Target, a PqqD family protein from Chloroflexota: MKRIEITLRDQPHQSPNAVSETVDGQAVIINLAKGTYISLNETGSFLWDRLDGKTSLESIAQALAEAYDVDITITRPDVLDLARELLHEGLITLAAERA

Starting minibinder, 94 residues: SVTVLGEYGKGKLESDDLEEYAPLALLIIKIIKENFPNANIERLIIEPGEYVNTTIVFEDLETGDVYTIVLKFKEDEPLEKVRELLLKAIKEVQ

Folding the sequences together gives this model.
């Protein structure tokens, strides 16, 4: 058993391998270890900006629901999906995985 | 897939020393997206040496047009000068 399952209780933080800049409300993120980049739209950037190691994914989902007037039943799975992709891309880490 | 949250693009950055050239890569991506707001940069290649050769391949997702910009400048060129070169190249393809 080898993969960490992200949950809404997790408080991820941006990876030290990630270098980012925001352009017109859209984050551009370089993965220094993989030699890749990803760009996020405004709502994805909203999530990215809050990955400070102290904010749960549940809190972010609630903030998105309020800010964009979207049902929480939509934002919760969407937040988890994006967080999983960011973890897969090596752009976030969970506190338990800090070496 | 992305639904309500997050629309994103992805690309590759090819450089022997990406950590050193990350500021250049970010500047290039920023300038491209400022001038082509619907652009996705598919590849950004930075080949270091006495002259840095930079190749930028991007698509304007609104029009479907694909652009390639090639820049060549000295390794120690200030980023402000590289910005000027990139803006000039952008005007040439517009």
């Amino acid at each position: 058993m080898k993969r960490i399952e992200i949950t809404l209780r997790d408080q991820p933080h941006q990876s030290p391998n990630a270098v980012s800049e925001t352009v017109d409300g859209q984050a551009v993120i370089i993965n220094l270890a993989k030699g890749t980049y990803i760009s996020l739209n405004e709502t994805g950037s909203f999530l990215w900006d809050r990955l400070d190691g102290k904010t749960s994914l549940e809190s972010i989902a609630q903030a998105l629901a309020e800010a964009y007037d979207v049902d929480i039943t939509i934002t919760r799975p969407d937040v988890l999906d994006l967080a999983r992709e960011l973890l897969h891309e090596g752009l976030i880490t969970l506190a338990a995985e800090r070496a | 897939s992305v639904t309500v949250l997050g629309e994103y693009g992805k690309g590759k950055l090819e450089s022997d020393d990406l950590e050193e050239y990350a500021p250049l890569a970010l500047l290039i991506i920023k300038i491209i997206k400022e001038n082509f707001p619907n652009a996705n940069i598919e590849r950004l290649i930075i080949e270091p040496g006495e002259y840095v050769n930079t190749t930028i391949v991007f698509e304007d997702l609104e029009t479907g047009d694909v652009y390639t910009i090639v820049l060549k400048f000295k390794e120690d060129e200030p980023l402000e000068k590289v910005r000027e070169l990139l803006l000039k190249a952008i005007k040439e393809v517009q």

The site spans the target's strands and neighbouring helices. The binder's first strand pairs with target Gly35, Tyr37 and Ser39, while the loop before it lies against target Thr43, Leu64 and Asp78. The binder's first helix covers a largely nonpolar patch around target Val19, Val28 and Ile30.

All structures and outcomes here are computer predictions, not measurements. Each variant is built from and compared with the reference, the best design so far.

## Variant 1

What follows from Leu18Pro and Ile28Leu, both in the first helix?

Prediction: The variant ranks about level with the starting design, which remains the reference. Leu18 rests on target Leu32 and Gly35, whereas proline only grazes Leu32, which binder Glu19 now contacts. Position 28 has no consistent target contact either way.

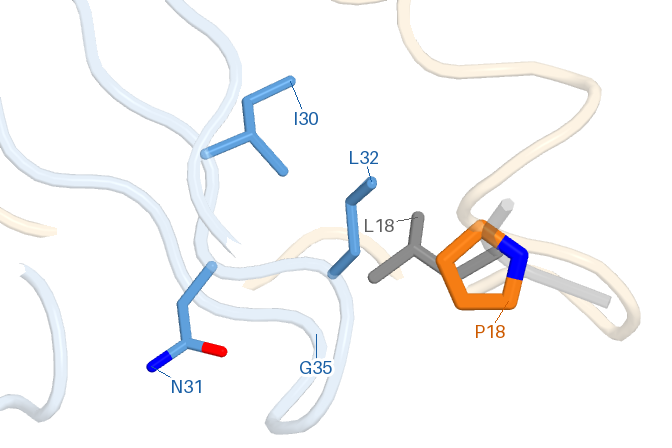
Leu18Pro near target Ile30, Asn31, Leu32 and Gly35, with the old side chain gray, the new one orange and target residues blue. Each close-up shows one of several predicted models, with close polar atoms joined by dashes; the text goes by what most predictions agree on, which may be fewer bonds.

## Variant 2

How does Ala25Glu fare in the same helix?

Prediction: It scores far below the reference. Alanine lightly touches target Ile30, and the variant cannot be placed with confidence. A longer, charged side chain plausibly fits badly beside this nonpolar patch.

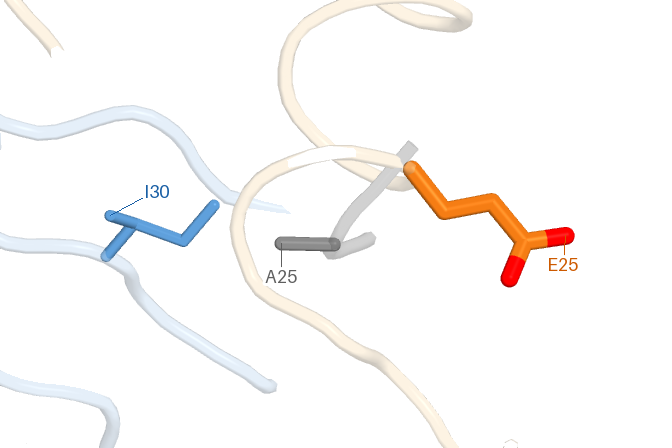
Ala25Glu beside target Ile30.

## Variant 3

Does Glu19Val, also in the first helix, change the ranking?

Prediction: The ranking is about the same. Both side chains only brush target Leu32, suggesting that this position contributes little.

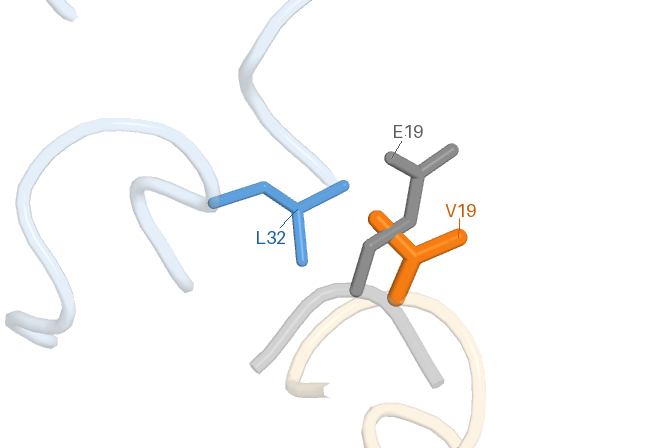
Glu19Val beside target Leu32.

## Variant 4

What does Gly11Tyr do in the first strand?

Prediction: The variant ranks lower. Glycine forms a backbone hydrogen bond with target Tyr37. The added ring may obstruct this pairing, though there is no reliable pose to confirm it.

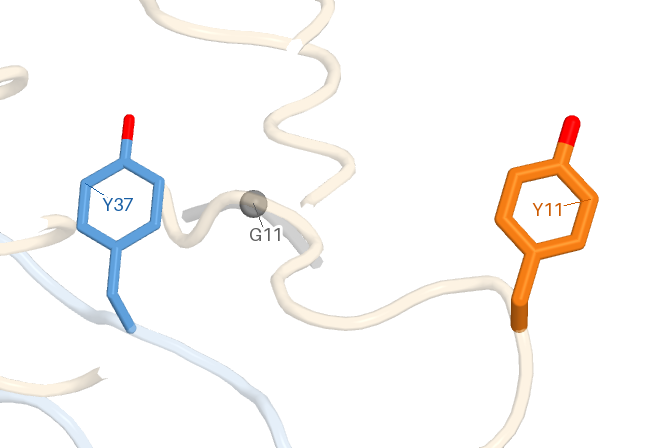
Gly11Tyr near target Tyr37, with the variant laid onto the earlier design's pose.

## Variant 5

What happens when Gly6Ser in the opening loop accompanies Leu26Phe in the first helix?

Prediction: The pair ranks far higher and becomes the reference. Gly6 hydrogen-bonds to target Thr43, whereas serine bonds to target Asn41 through backbone and side chain. Phe26 keeps leucine's contacts with target Val19, Val28 and Ile30 and adds Ser20 and Glu21. A broad ring may cover these strands better, but this variant cannot separate the two replacements.

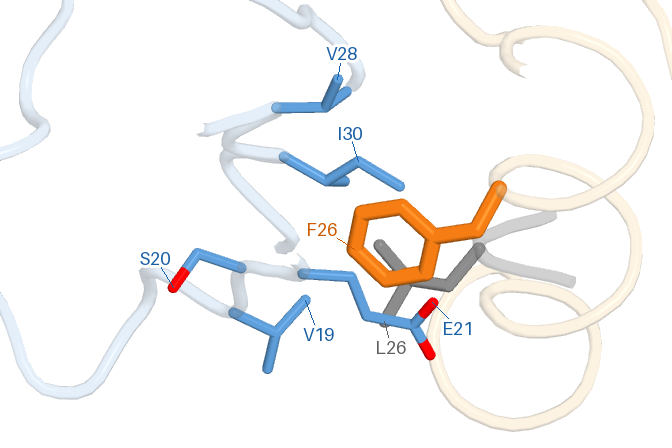
Leu26Phe among target Val19, Ser20, Glu21, Val28 and Ile30.

## Variant 6

Does Leu85Ile in the second helix matter?

Prediction: Predicted affinity is essentially unchanged, and the reference stays. Neither side chain makes lasting contact with the target.

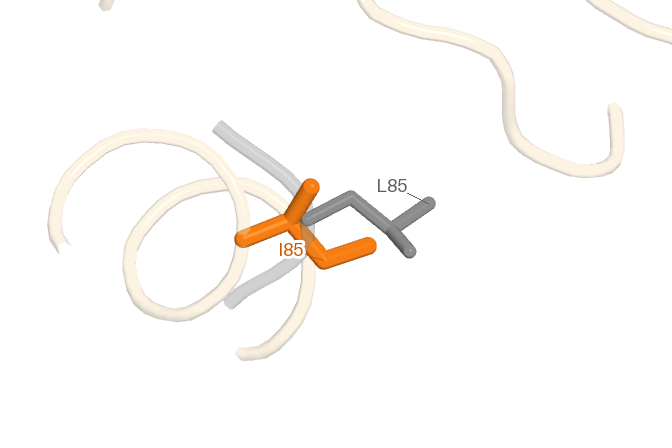
Leu85Ile, with no target residue close enough to draw.

## Variant 7

How does the opening loop respond to Glu7Pro?

Prediction: The variant scores level with the reference and is not kept. Glu7 lies against target Ile38, near the like charge of target Glu85. Proline contacts both, so any relief of repulsion seems small or offset.

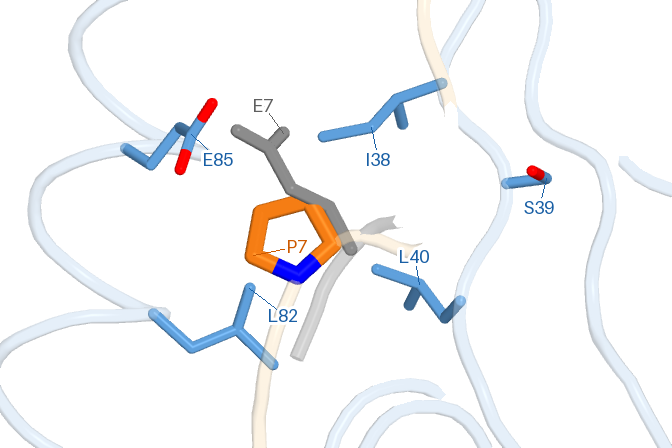
Glu7Pro near target Ile38, Ser39, Leu40, Leu82 and Glu85.

## Variant 8

What is the effect of Gly11Met in the first strand?

Prediction: Predicted affinity is far lower. Methionine touches target Tyr37, but glycine's backbone bond to it is gone, and binder Leu13 loses its packing against target Thr36 and Tyr37. Even a flexible side chain appears to disturb the strand pairing.

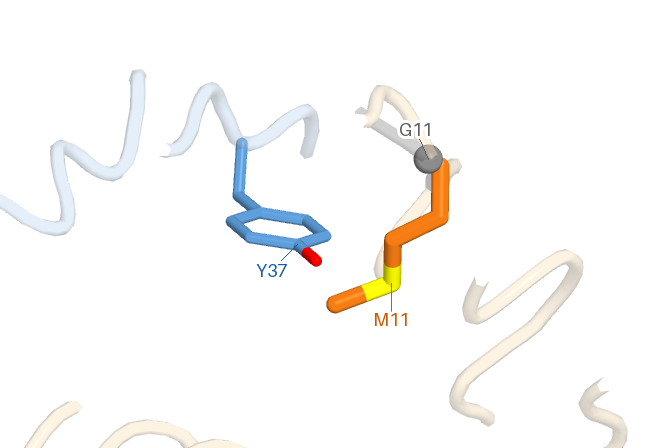
Gly11Met beside target Tyr37.

## Variant 9

Where does Thr3Pro, in the opening loop, rank?

Prediction: It ranks higher and is carried forward. Threonine only skims target Asp78, while proline settles against target Thr43 in place of binder Val4. Binder Tyr8 gains contacts with target Ile38 and Leu82 and a hydrogen bond to Glu85. Proline's restricted backbone may help set the loop's shape.

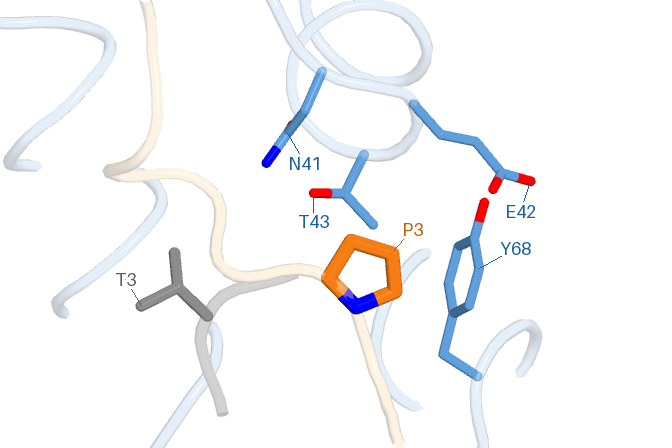
Thr3Pro near target Asn41, Glu42, Thr43 and Tyr68, with the old binder laid onto the new pose.

## Variant 10

What comes of Leu5Phe in the same loop?

Prediction: The ranking hardly moves, so leucine stays. Both side chains contact target Thr43, Leu64 and Asp78, though the ring misses Val79. The site seems to tolerate a larger nonpolar group without rewarding it.

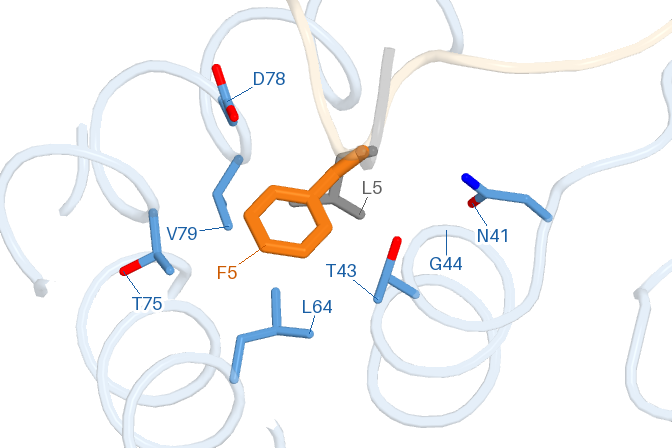
Leu5Phe among target residues including Thr43, Leu64, Asp78 and Val79.

## Variant 11

How does Ile41Trp fare in the second strand?

Prediction: It scores far below the reference. Tryptophan still lies against target Tyr37 but lacks the hydrogen bond that isoleucine's backbone makes to it. Binder Tyr8 also loses its contacts with target Ile38, Leu82 and Glu85. The bulky ring may unsettle the fit beyond its own position.

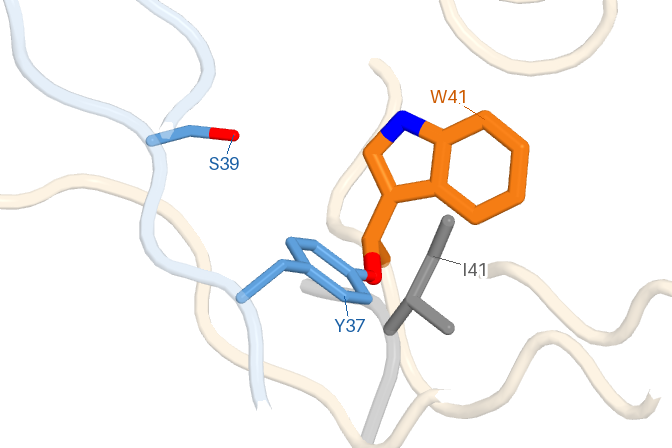
Ile41Trp beside target Tyr37 and Ser39.

## Variant 12

What does Ala22Phe do in the first helix?

Prediction: Predicted affinity is lower. Alanine just reaches target Ile30 and Leu32, whereas phenylalanine packs against target Val19 and Leu32. These seemingly suitable contacts do not explain the decline.

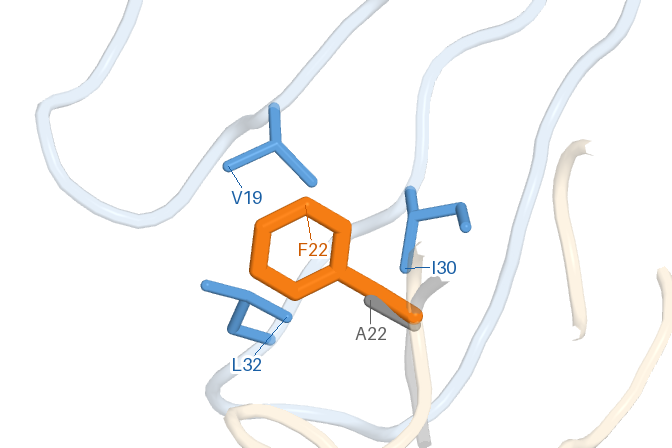
Ala22Phe near target Val19, Ile30 and Leu32.

## Variant 13

How does Val4Phe in the opening loop compare?

Prediction: It scores above the reference and takes its place. Valine offers only a backbone hydrogen bond to target Asn41. Phenylalanine keeps it, adds backbone bonds to target Thr43 and Asp78, and nestles against Thr43, Tyr68, Val70 and Thr75. Binder Leu5 also gains target Gly44 and Leu47. The ring probably anchors the loop against the helices, although binder Pro3 and Tyr8 give up some packing.

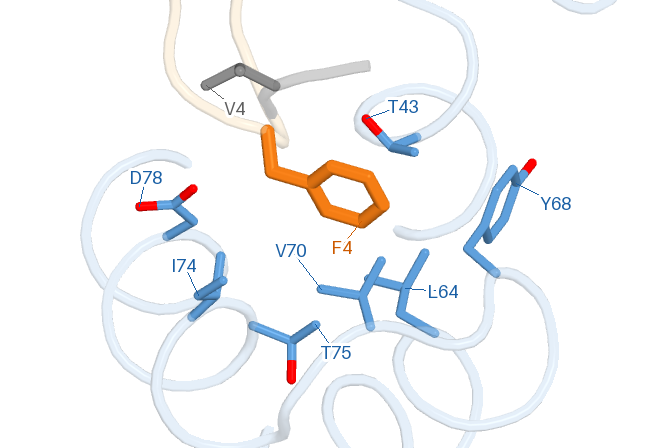
Val4Phe among target Thr43, Leu64, Tyr68, Val70, Ile74, Thr75 and Asp78.

## Variant 14

What follows from Gly11Leu in the first strand?

Prediction: The variant ranks far lower. The backbone bond moves from target Tyr37 to Gly35, and leucine meets target Ile30. The binder shifts, and its Phe4 loses target Tyr68, Val70 and Thr75. Making room for a side chain here seems to cost packing elsewhere.

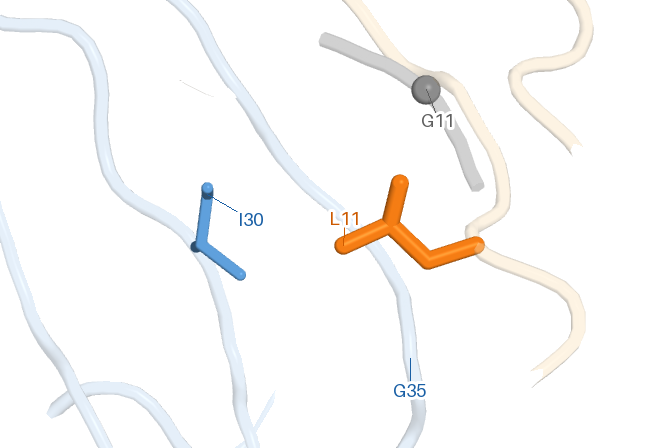
Gly11Leu near target Ile30 and Gly35, with the old binder laid onto the new pose.

## Variant 15

Does Leu5His in the opening loop change the ranking?

Prediction: It ranks lower. Leucine sits among target Thr43, Gly44, Leu47, Leu64, Asp78, Val79 and Leu82, of which histidine retains only Asp78. Binder Phe4 also loses its backbone bonds to the target. Since phenylalanine is tolerated here in an earlier reference, polarity is a likelier cause than size.

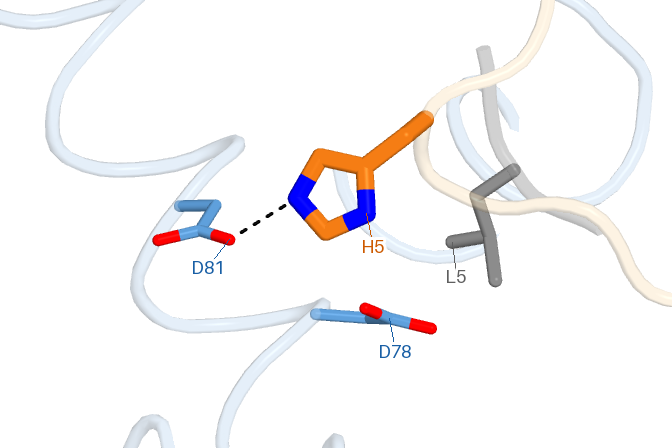
Leu5His near target Asp78 and Asp81, with the old binder laid onto the new pose.

## Variant 16

What is the effect of Lys30Phe in the first helix?

Prediction: Predicted affinity is higher, making this the reference. Lysine contacts only target Val23 at this stage, while phenylalanine spreads across target Glu21, Thr22, Val23 and Val28. It likely extends the surface buried by neighbouring binder Phe26.

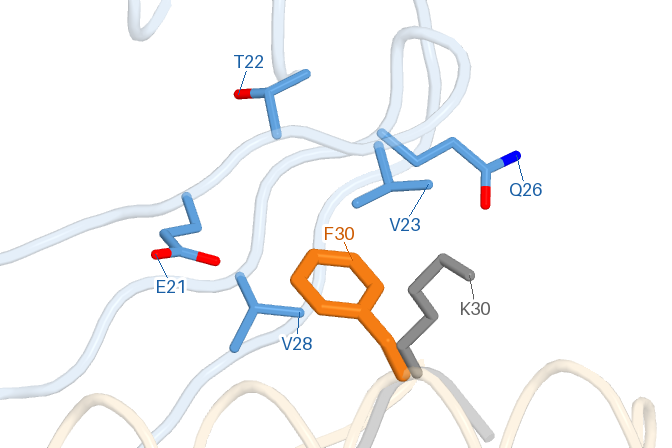
Lys30Phe among target Glu21, Thr22, Val23, Gln26 and Val28.

## Variant 17

Where does Phe26Arg, one helical turn away, rank?

Prediction: It ranks far lower. Arginine forms a salt bridge with target Glu21 and keeps Ser20 and Ile30, but gives up the ring's contacts with target Val19 and Val28. The charge pair apparently cannot make up for lost nonpolar packing.

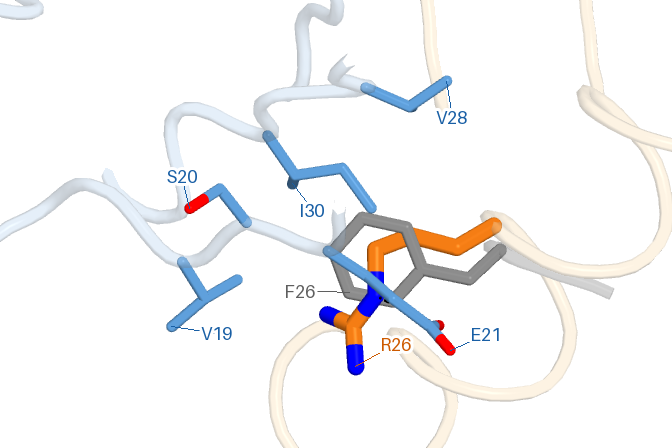
Phe26Arg among target Val19, Ser20, Glu21, Val28 and Ile30.

## Variant 18

What happens when Ser6Gly restores the original loop residue?

Prediction: The variant scores about the same, and serine stays. Its hydrogen bonds to target Asn41 vanish and glycine finds no stable partner, while binder Tyr8 gains packing on target Ile38, Leu82 and Glu85. This suggests that Leu26Phe supplies most of the gain in variant 5, although the surrounding design now differs.

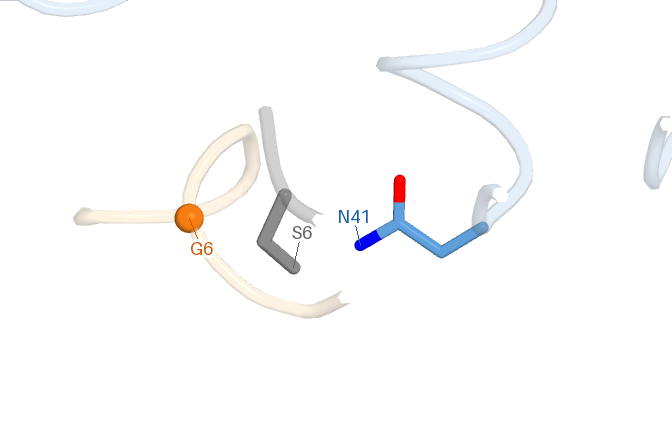
Ser6Gly beside target Asn41.

## Variant 19

How does Gly11Trp fare in the first strand?

Prediction: It scores far below the reference. Tryptophan leans on target Ile30, and its backbone pairs with target Gly35 instead of Tyr37. Binder Phe4 loses target Tyr68, Val70 and its bond to Asp78, again suggesting that bulk here disturbs distant contacts.

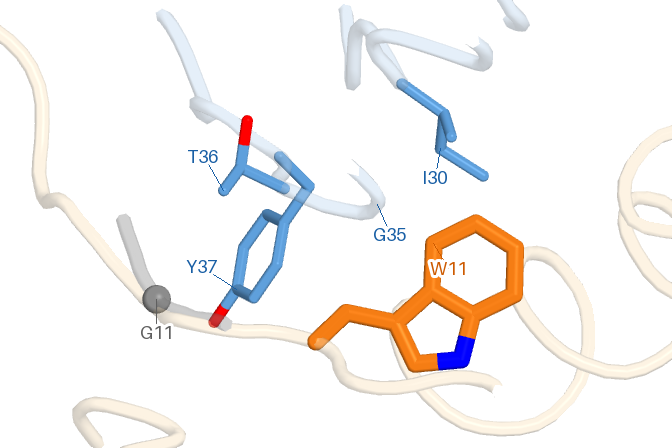
Gly11Trp near target Ile30, Gly35, Thr36 and Tyr37, with the old binder laid onto the new pose.

## The resulting design

The best design is variant 16, which carries Thr3Pro, Val4Phe, Gly6Ser, Leu26Phe and Lys30Phe. It ranks far higher than the start, and its interface is predicted with confidence.

Final sequence: SVPFLSEYGKGKLESDDLEEYAPLAFLIIFIIKENFPNANIERLIIEPGEYVNTTIVFEDLETGDVYTIVLKFKEDEPLEKVRELLLKAIKEVQ

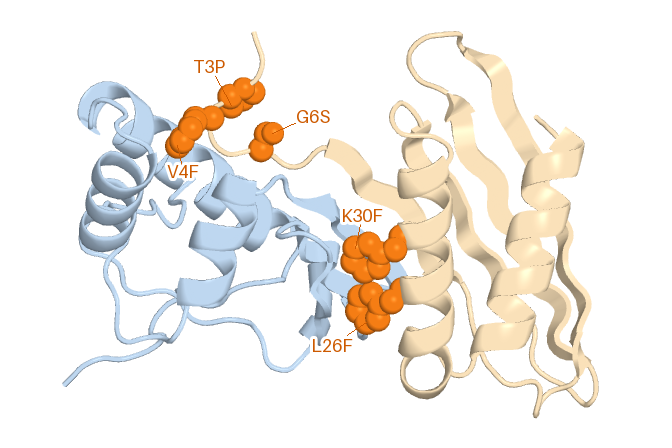
The whole final complex, with the target pale blue, the binder pale orange and side chains that differ from the start as orange spheres.

## What this target wants

In the binder's opening loop, the predictions favor proline at position 3, phenylalanine at 4 reaching target Tyr68 and Val70, and a nonpolar residue at 5 facing target Leu64. Leucine or phenylalanine serves at 5, while histidine ranks lower. Position 6 accepts serine or glycine.

Along the binder's strands, they favor preserving the hydrogen bonds from the backbones of Gly11 and Ile41 to target Tyr37. Every replacement tried at these positions ranks lower, though all are bulky. Binder Tyr8, Gly9, Lys10 and Leu13 also line the interface, with Lys10 forming salt bridges to target Glu85 and Glu89, but no variant tests them.

In the binder's first helix, they favor phenylalanines at 26 and 30, covering target Val19, Val23, Val28 and Ile30, with alanines left at 22 and 25. The replacements to avoid on this face are glutamate at 25, arginine at 26 and a large ring at 22.